Side-chain changes in a minibinder against aminoalkylphosphonate N-acetyltransferase

The target is a bacterial aminoalkylphosphonate N-acetyltransferase.

Target sequence: MAPKELAPTPLDFRFATKEDIPELISLLIDDELGRQRETVDPQSMQQYQKAFARMSAQPDNRILLGLDGHDIVGMLQLTIIHGLTHQGRPRAQIEGVRVKGDARGRGYGRQLFQKAFDIGKEQGCFMAQLTTDNRRPDAKRFYESLGFEATHHGMKRPL

Starting binder sequence: SVADFASEDDRAFFRRLKQIEPTPAERAEFERRVQRIIDRYMAEDERRRGHPLSPERDRRERLRLYLHLLFFIQDLN

Predicted structure:
Amino acid sequence: MAPKELAPTPLDFRFATKEDIPELISLLIDDELGRQRETVDPQSMQQYQKAFARMSAQPDNRILLGLDGHDIVGMLQLTIIHGLTHQGRPRAQIEGVRVKGDARGRGYGRQLFQKAFDIGKEQGCFMAQLTTDNRRPDAKRFYESLGFEATHHGMKRPL
Amino acid sequence: SVADFASEDDRAFFRRLKQIEPTPAERAEFERRVQRIIDRYMAEDERRRGHPLSPERDRRERLRLYLHLLFFIQDLN
Repeated sequence: MAPKELAPTPLDFRFATKEDIPELISLLIDDELGRQRETVDPQSMQQYQKAFARMSAQPDNRILLGLDGHDIVGMLQLTIIHGLTHQGRPRAQIEGVRVKGDARGRGYGRQLFQKAFDIGKEQGCFMAQLTTDNRRPDAKRFYESLGFEATHHGMKRPL
Repeated sequence: SVADFASEDDRAFFRRLKQIEPTPAERAEFERRVQRIIDRYMAEDERRRGHPLSPERDRRERLRLYLHLLFFIQDLN
């Protein structure tokens, strides 16, 4: 009998705390692009801790975790952007998406995004938005399957 | 927790290093102690598990443990 794809495992969700930092960094550097950009040493650990503390002082800039039991299997940074445009309705910005790359079809990414969308809706957001690195394979198809449309160019400038 | 594998001597060394600008030799000793702690943890973990991890899973786990130790050390009093 041929193996069947497993049914999606329901995730639990919570926001990250400072105690999660080592695991979060591990997730951020667990792919090829992340390994090229991140440095791991005592000085960089201090920098990550300071960055997390600054995020924690902001009520609308948090890291959402997806958990399978006690194991963190995915993360994303969720920022609620308030502004005057669109009759003052906020937007949900999603960044830093990492899903453990052990198996497609477990639905981890879809569940994580659905939770983020639910949180955004609860906060009054009319739209969710993200940008994706052109070098990340399959990302565009996945995001389109969640209802995103690639209608704009991402523009970046060093400061 | 991997921090439980740090001896009292290791902890004293780490506390001291937080209070000074370490020399290259002290930085090397820091890394040697951290690696020894990770090695001890990994050995016990393999004993409990009953089989070795693949090379890739071993590398990922060692990196995770390193990050956890760095976090622990920065919180030492």

All structures and effects on binding described here are computed, not measured.

The first design makes the mutation F71L in the binder's third helix, and it scores below the starting sequence, which remains the baseline. Phe71 lies against the target's Lys18, Glu19, Ile21, Pro22, Met45 and Gln49. With leucine, the complex cannot be modelled reliably. The smaller side chain probably cannot cover a patch as broad as the ring does.

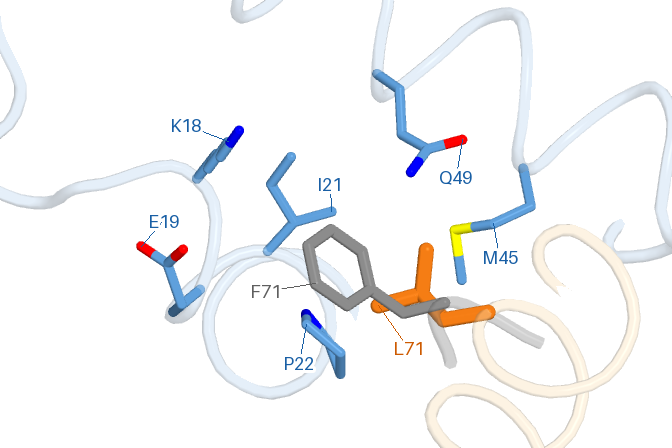
F71L beside target Lys18, Glu19, Ile21, Pro22, Met45 and Gln49, with the old side chain in gray, the new one in orange and target residues in blue. Throughout, dashed lines are the polar contacts of just the one model drawn; the text follows the consensus of the predictions, so the two can differ.

One helical turn away, L67A gives a predicted gain. Leu67 touches the target's Pro22, Ile25, Ser26, Val40 and Met45, whereas alanine reaches only Pro22. Elsewhere, binder Arg64 gains contact with target Ser26 and binder Gln74 forms a hydrogen bond to target Gln49, although Phe71 loses target Met45. Leucine may be too bulky here, holding the helix away from its other partners. L67A joins the baseline.

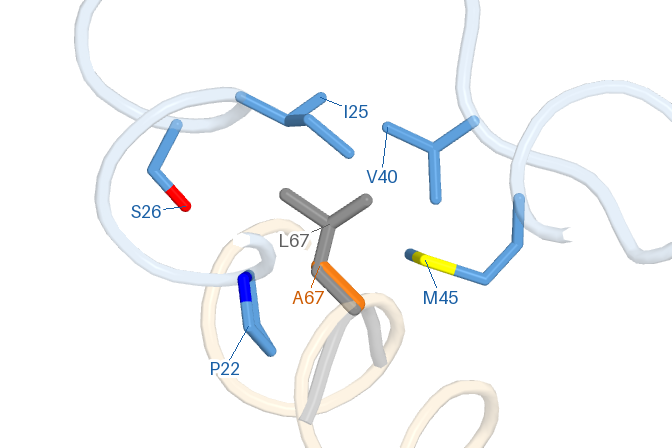
L67A with target Pro22, Ile25, Ser26, Val40 and Met45.

The next design pairs R59K with H68Y, and its predicted affinity is far lower. In the baseline, binder Arg59 sits near the like-charged target Arg35, while binder His68 rests on target Pro22 and hydrogen-bonds to Glu23. The variant has no dependable bound structure. Lysine preserves the charge, so a poor fit of the larger tyrosine is plausible, but neither mutation is tested separately.

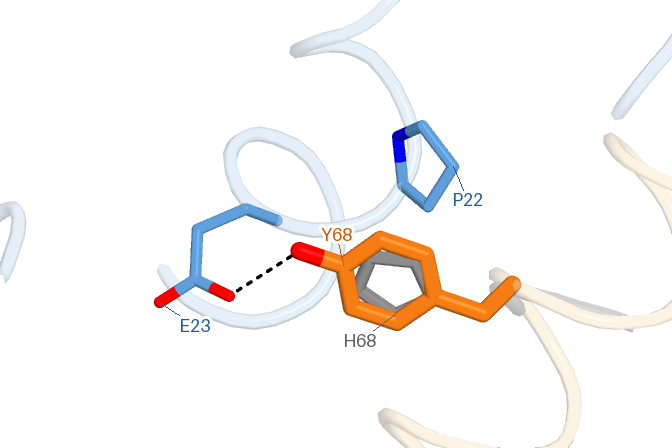
H68Y with target Pro22 and Glu23.

L70K also scores far below the baseline. Binder Leu70 nestles among the target's Val40, Asp41, Pro42 and Met45, and with lysine no convincing arrangement of the two proteins emerges. Despite the aspartate, this patch is mostly nonpolar, and burying a charged amine there probably costs more than any attraction repays.

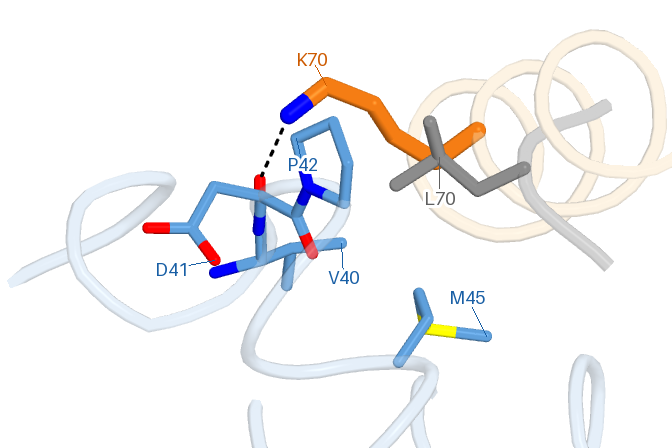
L70K with target Val40, Asp41, Pro42 and Met45.

Combining A67L with Q74L makes a poorer predicted binder. The restored Leu67 recovers its former contacts. Leu74 still touches target Met45 and Gln46, but cannot make glutamine's hydrogen bonds to the target's Pro42 backbone and Gln49. Leucine at 67 has already scored below alanine, so how much the missing bonds add to the loss is unclear.

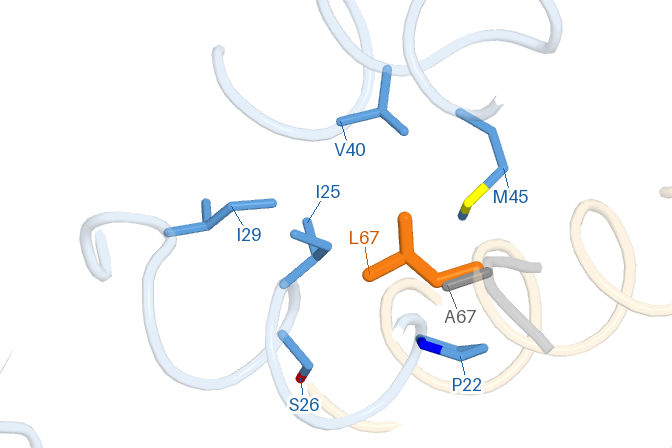
A67L with target Pro22, Ile25, Ser26, Ile29, Val40 and Met45.

R64H together with A67Y brings a large predicted loss. Beforehand, binder Arg64 forms a salt bridge with target Glu23 and leans on Ser26, and binder Ala67 sits against target Pro22. Afterwards, the binder's placement is too uncertain to interpret. Histidine is shorter than arginine and mostly neutral, and tyrosine needs far more room than alanine, so both could contribute.

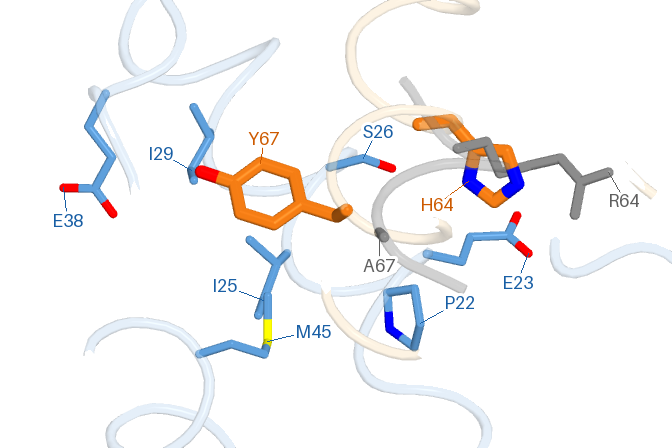
A67Y and R64H with nearby target residues including Pro22, Glu23, Ile25 and Ser26.

A design carrying R57F and Y66R scores above the baseline. Binder Arg57 only grazes target Asp102, and Phe57 has no lasting contact with the target. Binder Tyr66 lies on target Val40 and Asp41, whereas Arg66 keeps the Val40 contact and hydrogen-bonds to that residue's backbone. Binder Phe71 also regains target Met45, while binder Leu63 loses target Val40. The new hydrogen bond may help, though this pair alone cannot assign the credit. Both mutations are carried forward.

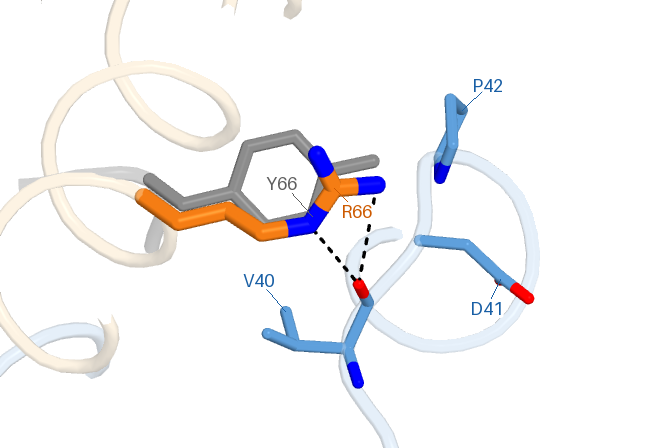
Y66R with target Val40, Asp41 and Pro42.

L63I leaves predicted affinity about the same. Leucine and isoleucine both touch target Ile29, and their equal size and similar hydrophobicity seem to make them interchangeable in this setting. The baseline keeps Leu63.

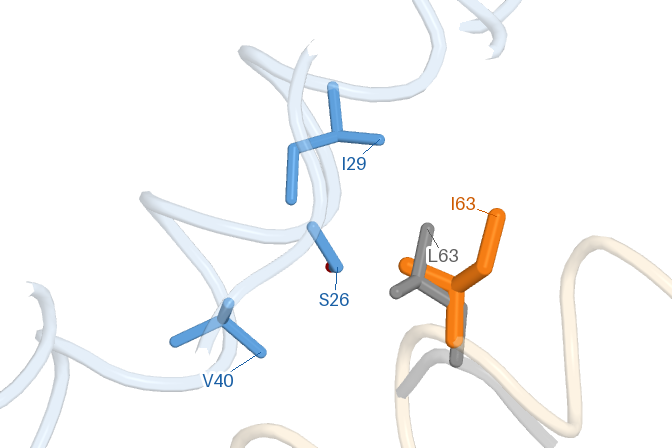
L63I with target Ser26, Ile29 and Val40.

The reversal R66Y, made alone, is a predicted loss. Tyrosine still lies against target Val40 but lacks the hydrogen bond to its backbone. Since binder Phe57 stays in place, this comparison isolates position 66 and favors arginine in the present baseline, perhaps because of that bond.

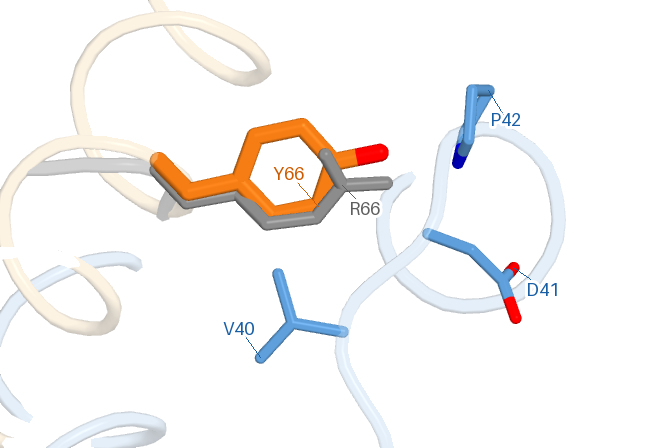
R66Y with target Val40, Asp41 and Pro42.

With E56Y and Q74W, the design is a far poorer predicted binder. Binder Glu56 has no regular partner on the target, while Tyr56 hydrogen-bonds to target Asp30. Trp74 touches target Gln46 and Gln49 and hydrogen-bonds to the latter, but gives up glutamine's bond to the target's Pro42 backbone and its contact with Met45. New hydrogen bonds do not guarantee a gain, and the bulky indole may displace a more useful interaction.

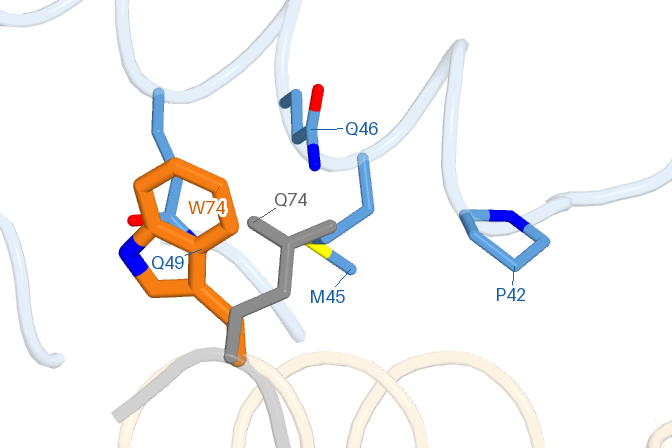
Q74W with target Pro42, Met45, Gln46 and Gln49.

R64K plus Q74Y likewise scores far below the baseline. Lys64 keeps the positive charge but hardly reaches target Glu23 and Ser26, and the salt bridge disappears. Tyr74 touches target Pro42 and Gln46 without the backbone hydrogen bond. Binder His68 also loses its bond to target Glu23, and binder Leu70 its contact with target Pro42. The pair appears to unsettle several turns of the helix.

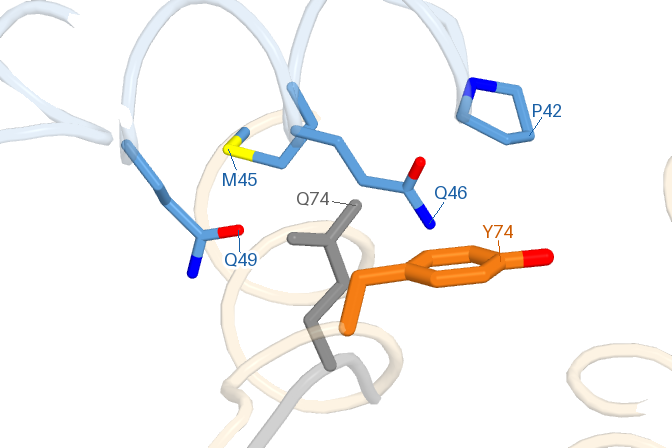
Q74Y with target Pro42, Met45, Gln46 and Gln49.

E56N scores level with the baseline and is not kept. Neither glutamate nor asparagine holds a contact with the target, which fits a tolerant position outside the interface. Binder Phe71 loses its contact with target Lys18 at no evident cost.

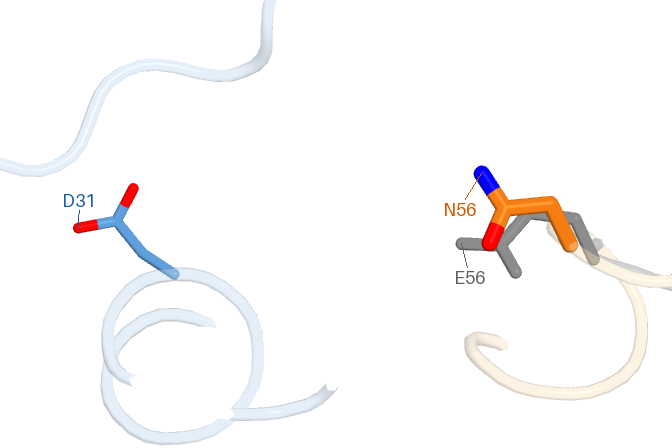
E56N with target Asp31.

For R64H alone, predicted affinity is lower. Histidine still touches target Ser26, but offers Glu23 a hydrogen bond in place of a salt bridge, and binder His68 loses its own bond to that glutamate. Taken with the lysine variant, this suggests that arginine's reach and charge both matter. The loss is milder than when A67Y accompanies this mutation, hinting that the tyrosine does harm too, although the baselines differ.

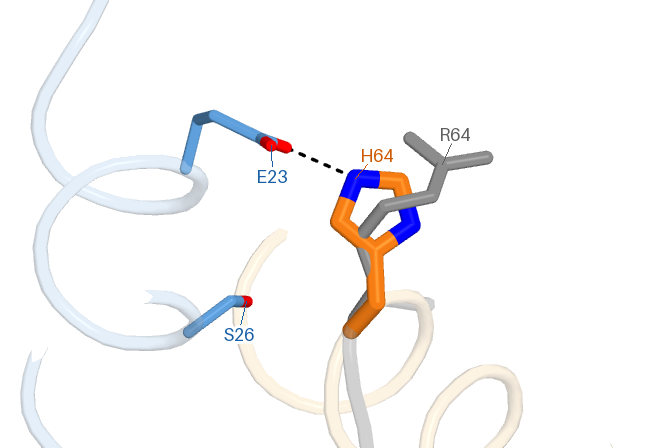
R64H with target Glu23 and Ser26.

Pairing E56L with F71V gives a predicted loss. Binder position 56 again makes no persistent contact. Val71 retains target Pro22 and Met45 but no longer reaches Lys18, Glu19, Ile21 or Gln49. The binder's His68 and Gln74 also lose hydrogen bonds, and its Leu70 parts from target Met45. Removal of the ring is the likelier cause, in agreement with F71L.

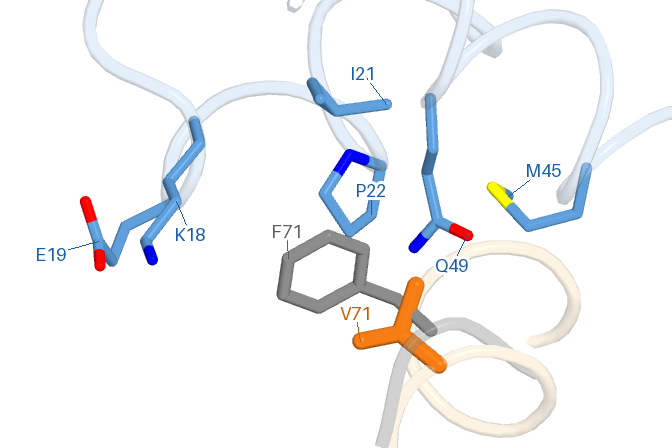
F71V with target Lys18, Glu19, Ile21, Pro22, Met45 and Gln49.

The design with F30V and R60H is a poorer predicted binder. Phe30, in the binder's second helix, touches target Pro42, a contact that valine does not maintain. Binder Arg60 forms a salt bridge with target Asp30, which histidine only brushes. Each mutation shortens a side chain and removes an interaction, so either could be responsible.

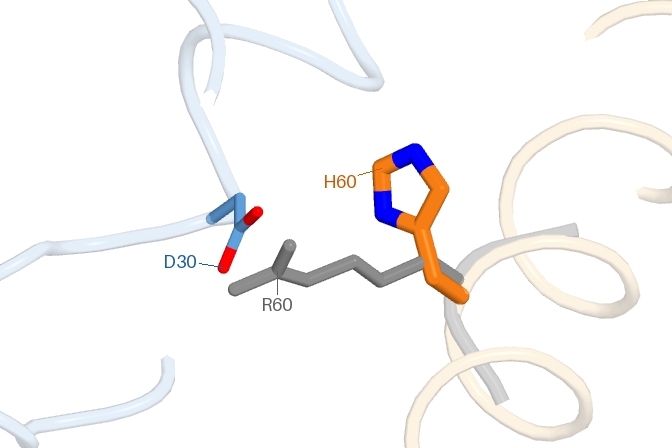
R60H with target Asp30.

A67F on its own produces a large predicted loss. Alanine fits against target Pro22, whereas phenylalanine yields no trustworthy model of the complex. Leucine, tyrosine and phenylalanine at this binder position all appear in designs that score below their alanine counterparts, suggesting that the helix needs to approach the target closely here.

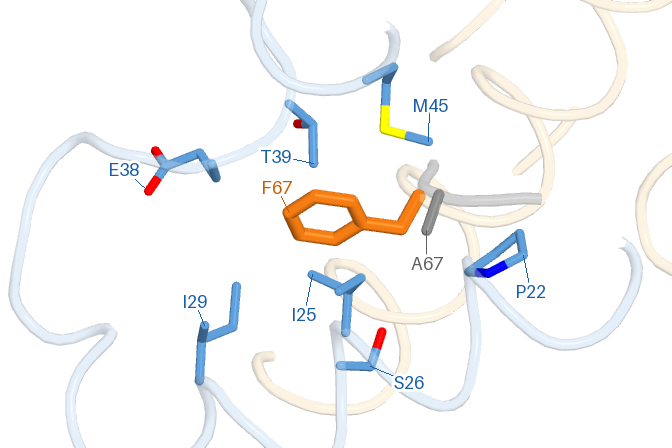
A67F with surrounding target residues including Pro22, Ile25, Ser26, Ile29 and Met45.

With D75N, predicted affinity is higher. Binder Asp75 has no stable contact, but asparagine hydrogen-bonds to target Lys18 and Gln49, and the neighboring binder Gln74 gains a bond to the backbone of target Gln46. The amide is about the size of the carboxylate but can donate hydrogen bonds as well as accept them, which probably suits this polar edge. D75N enters the baseline.

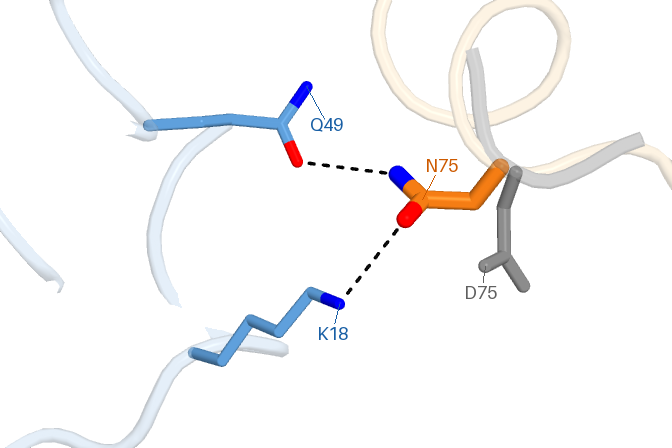
D75N with target Lys18 and Gln49.

Made together, L63I and R66Y score above that baseline. Binder Leu63 touches target Ile29, whereas Ile63 only skims target Val40. Tyr66 stays against Val40 without arginine's backbone hydrogen bond. Binder Ala67 gains contact with target Val40 as binder Leu70 loses it. Binder Phe30 also leaves target Pro42, and binder Arg59 loses a salt bridge to target Asp30. These contacts do not explain the gain. Before D75N, one mutation alone is neutral and the other a predicted loss, so their effects seem to depend on each other or on the surrounding sequence. Both are kept.

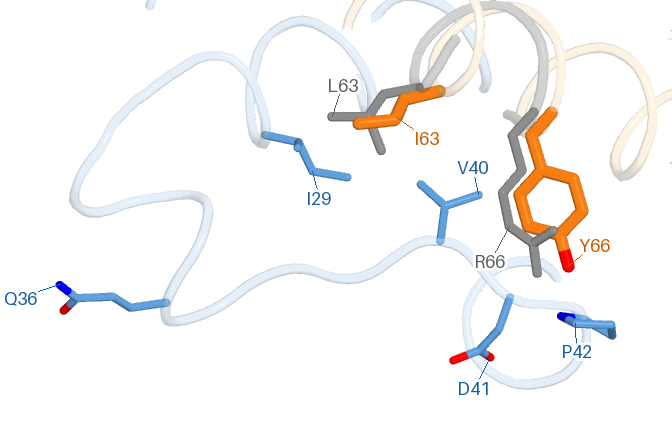
R66Y and L63I with target Ile29, Gln36, Val40, Asp41 and Pro42.

This design is the best of the series and a far better predicted binder than the start, with a confidently modelled interface. It carries R57F, L63I, L67A and D75N, and position 66 is back to its original tyrosine.

Final binder sequence: SVADFASEDDRAFFRRLKQIEPTPAERAEFERRVQRIIDRYMAEDERRRGHPLSPEFDRRERIRLYAHLLFFIQNLN

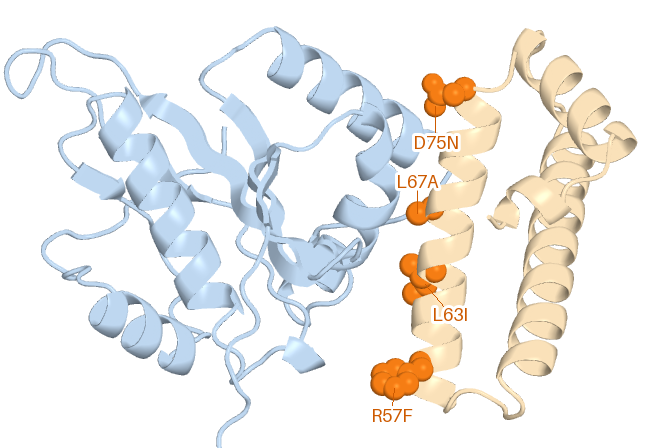
The final complex, with the target in pale blue, the binder in pale orange and the side chains that differ from the start as orange spheres.

Against this target, the predictions favor a binder whose third helix carries the interface, with nonpolar residues at its center and polar ones at both ends. In the center, they favor a small alanine at 67 against target Pro22 and Val40, a hydrophobic leucine at 70 against target Pro42 and Met45, and a broad phenylalanine ring at 71 across the patch around target Ile21 and Pro22.

At one end, they favor arginine at 64, and less certainly at 60, for salt bridges to target Glu23 and Asp30 respectively, with binder His68 also bonding to Glu23. At the other, they favor amides: binder Gln74 for the target's Pro42 and Gln46 backbones, and binder Asn75 for target Lys18 and Gln49. The support for positions 60, 68 and 74 comes only from paired mutations. Binder position 56 tolerates asparagine, the effect of Phe57 is never isolated, and the preferred residues at 63 and 66 depend on context.

The predictions disfavor bulk at binder position 67, lysine at 70, smaller aliphatic side chains at 71, shorter replacements for Arg64, and leucine or aromatic rings in place of Gln74.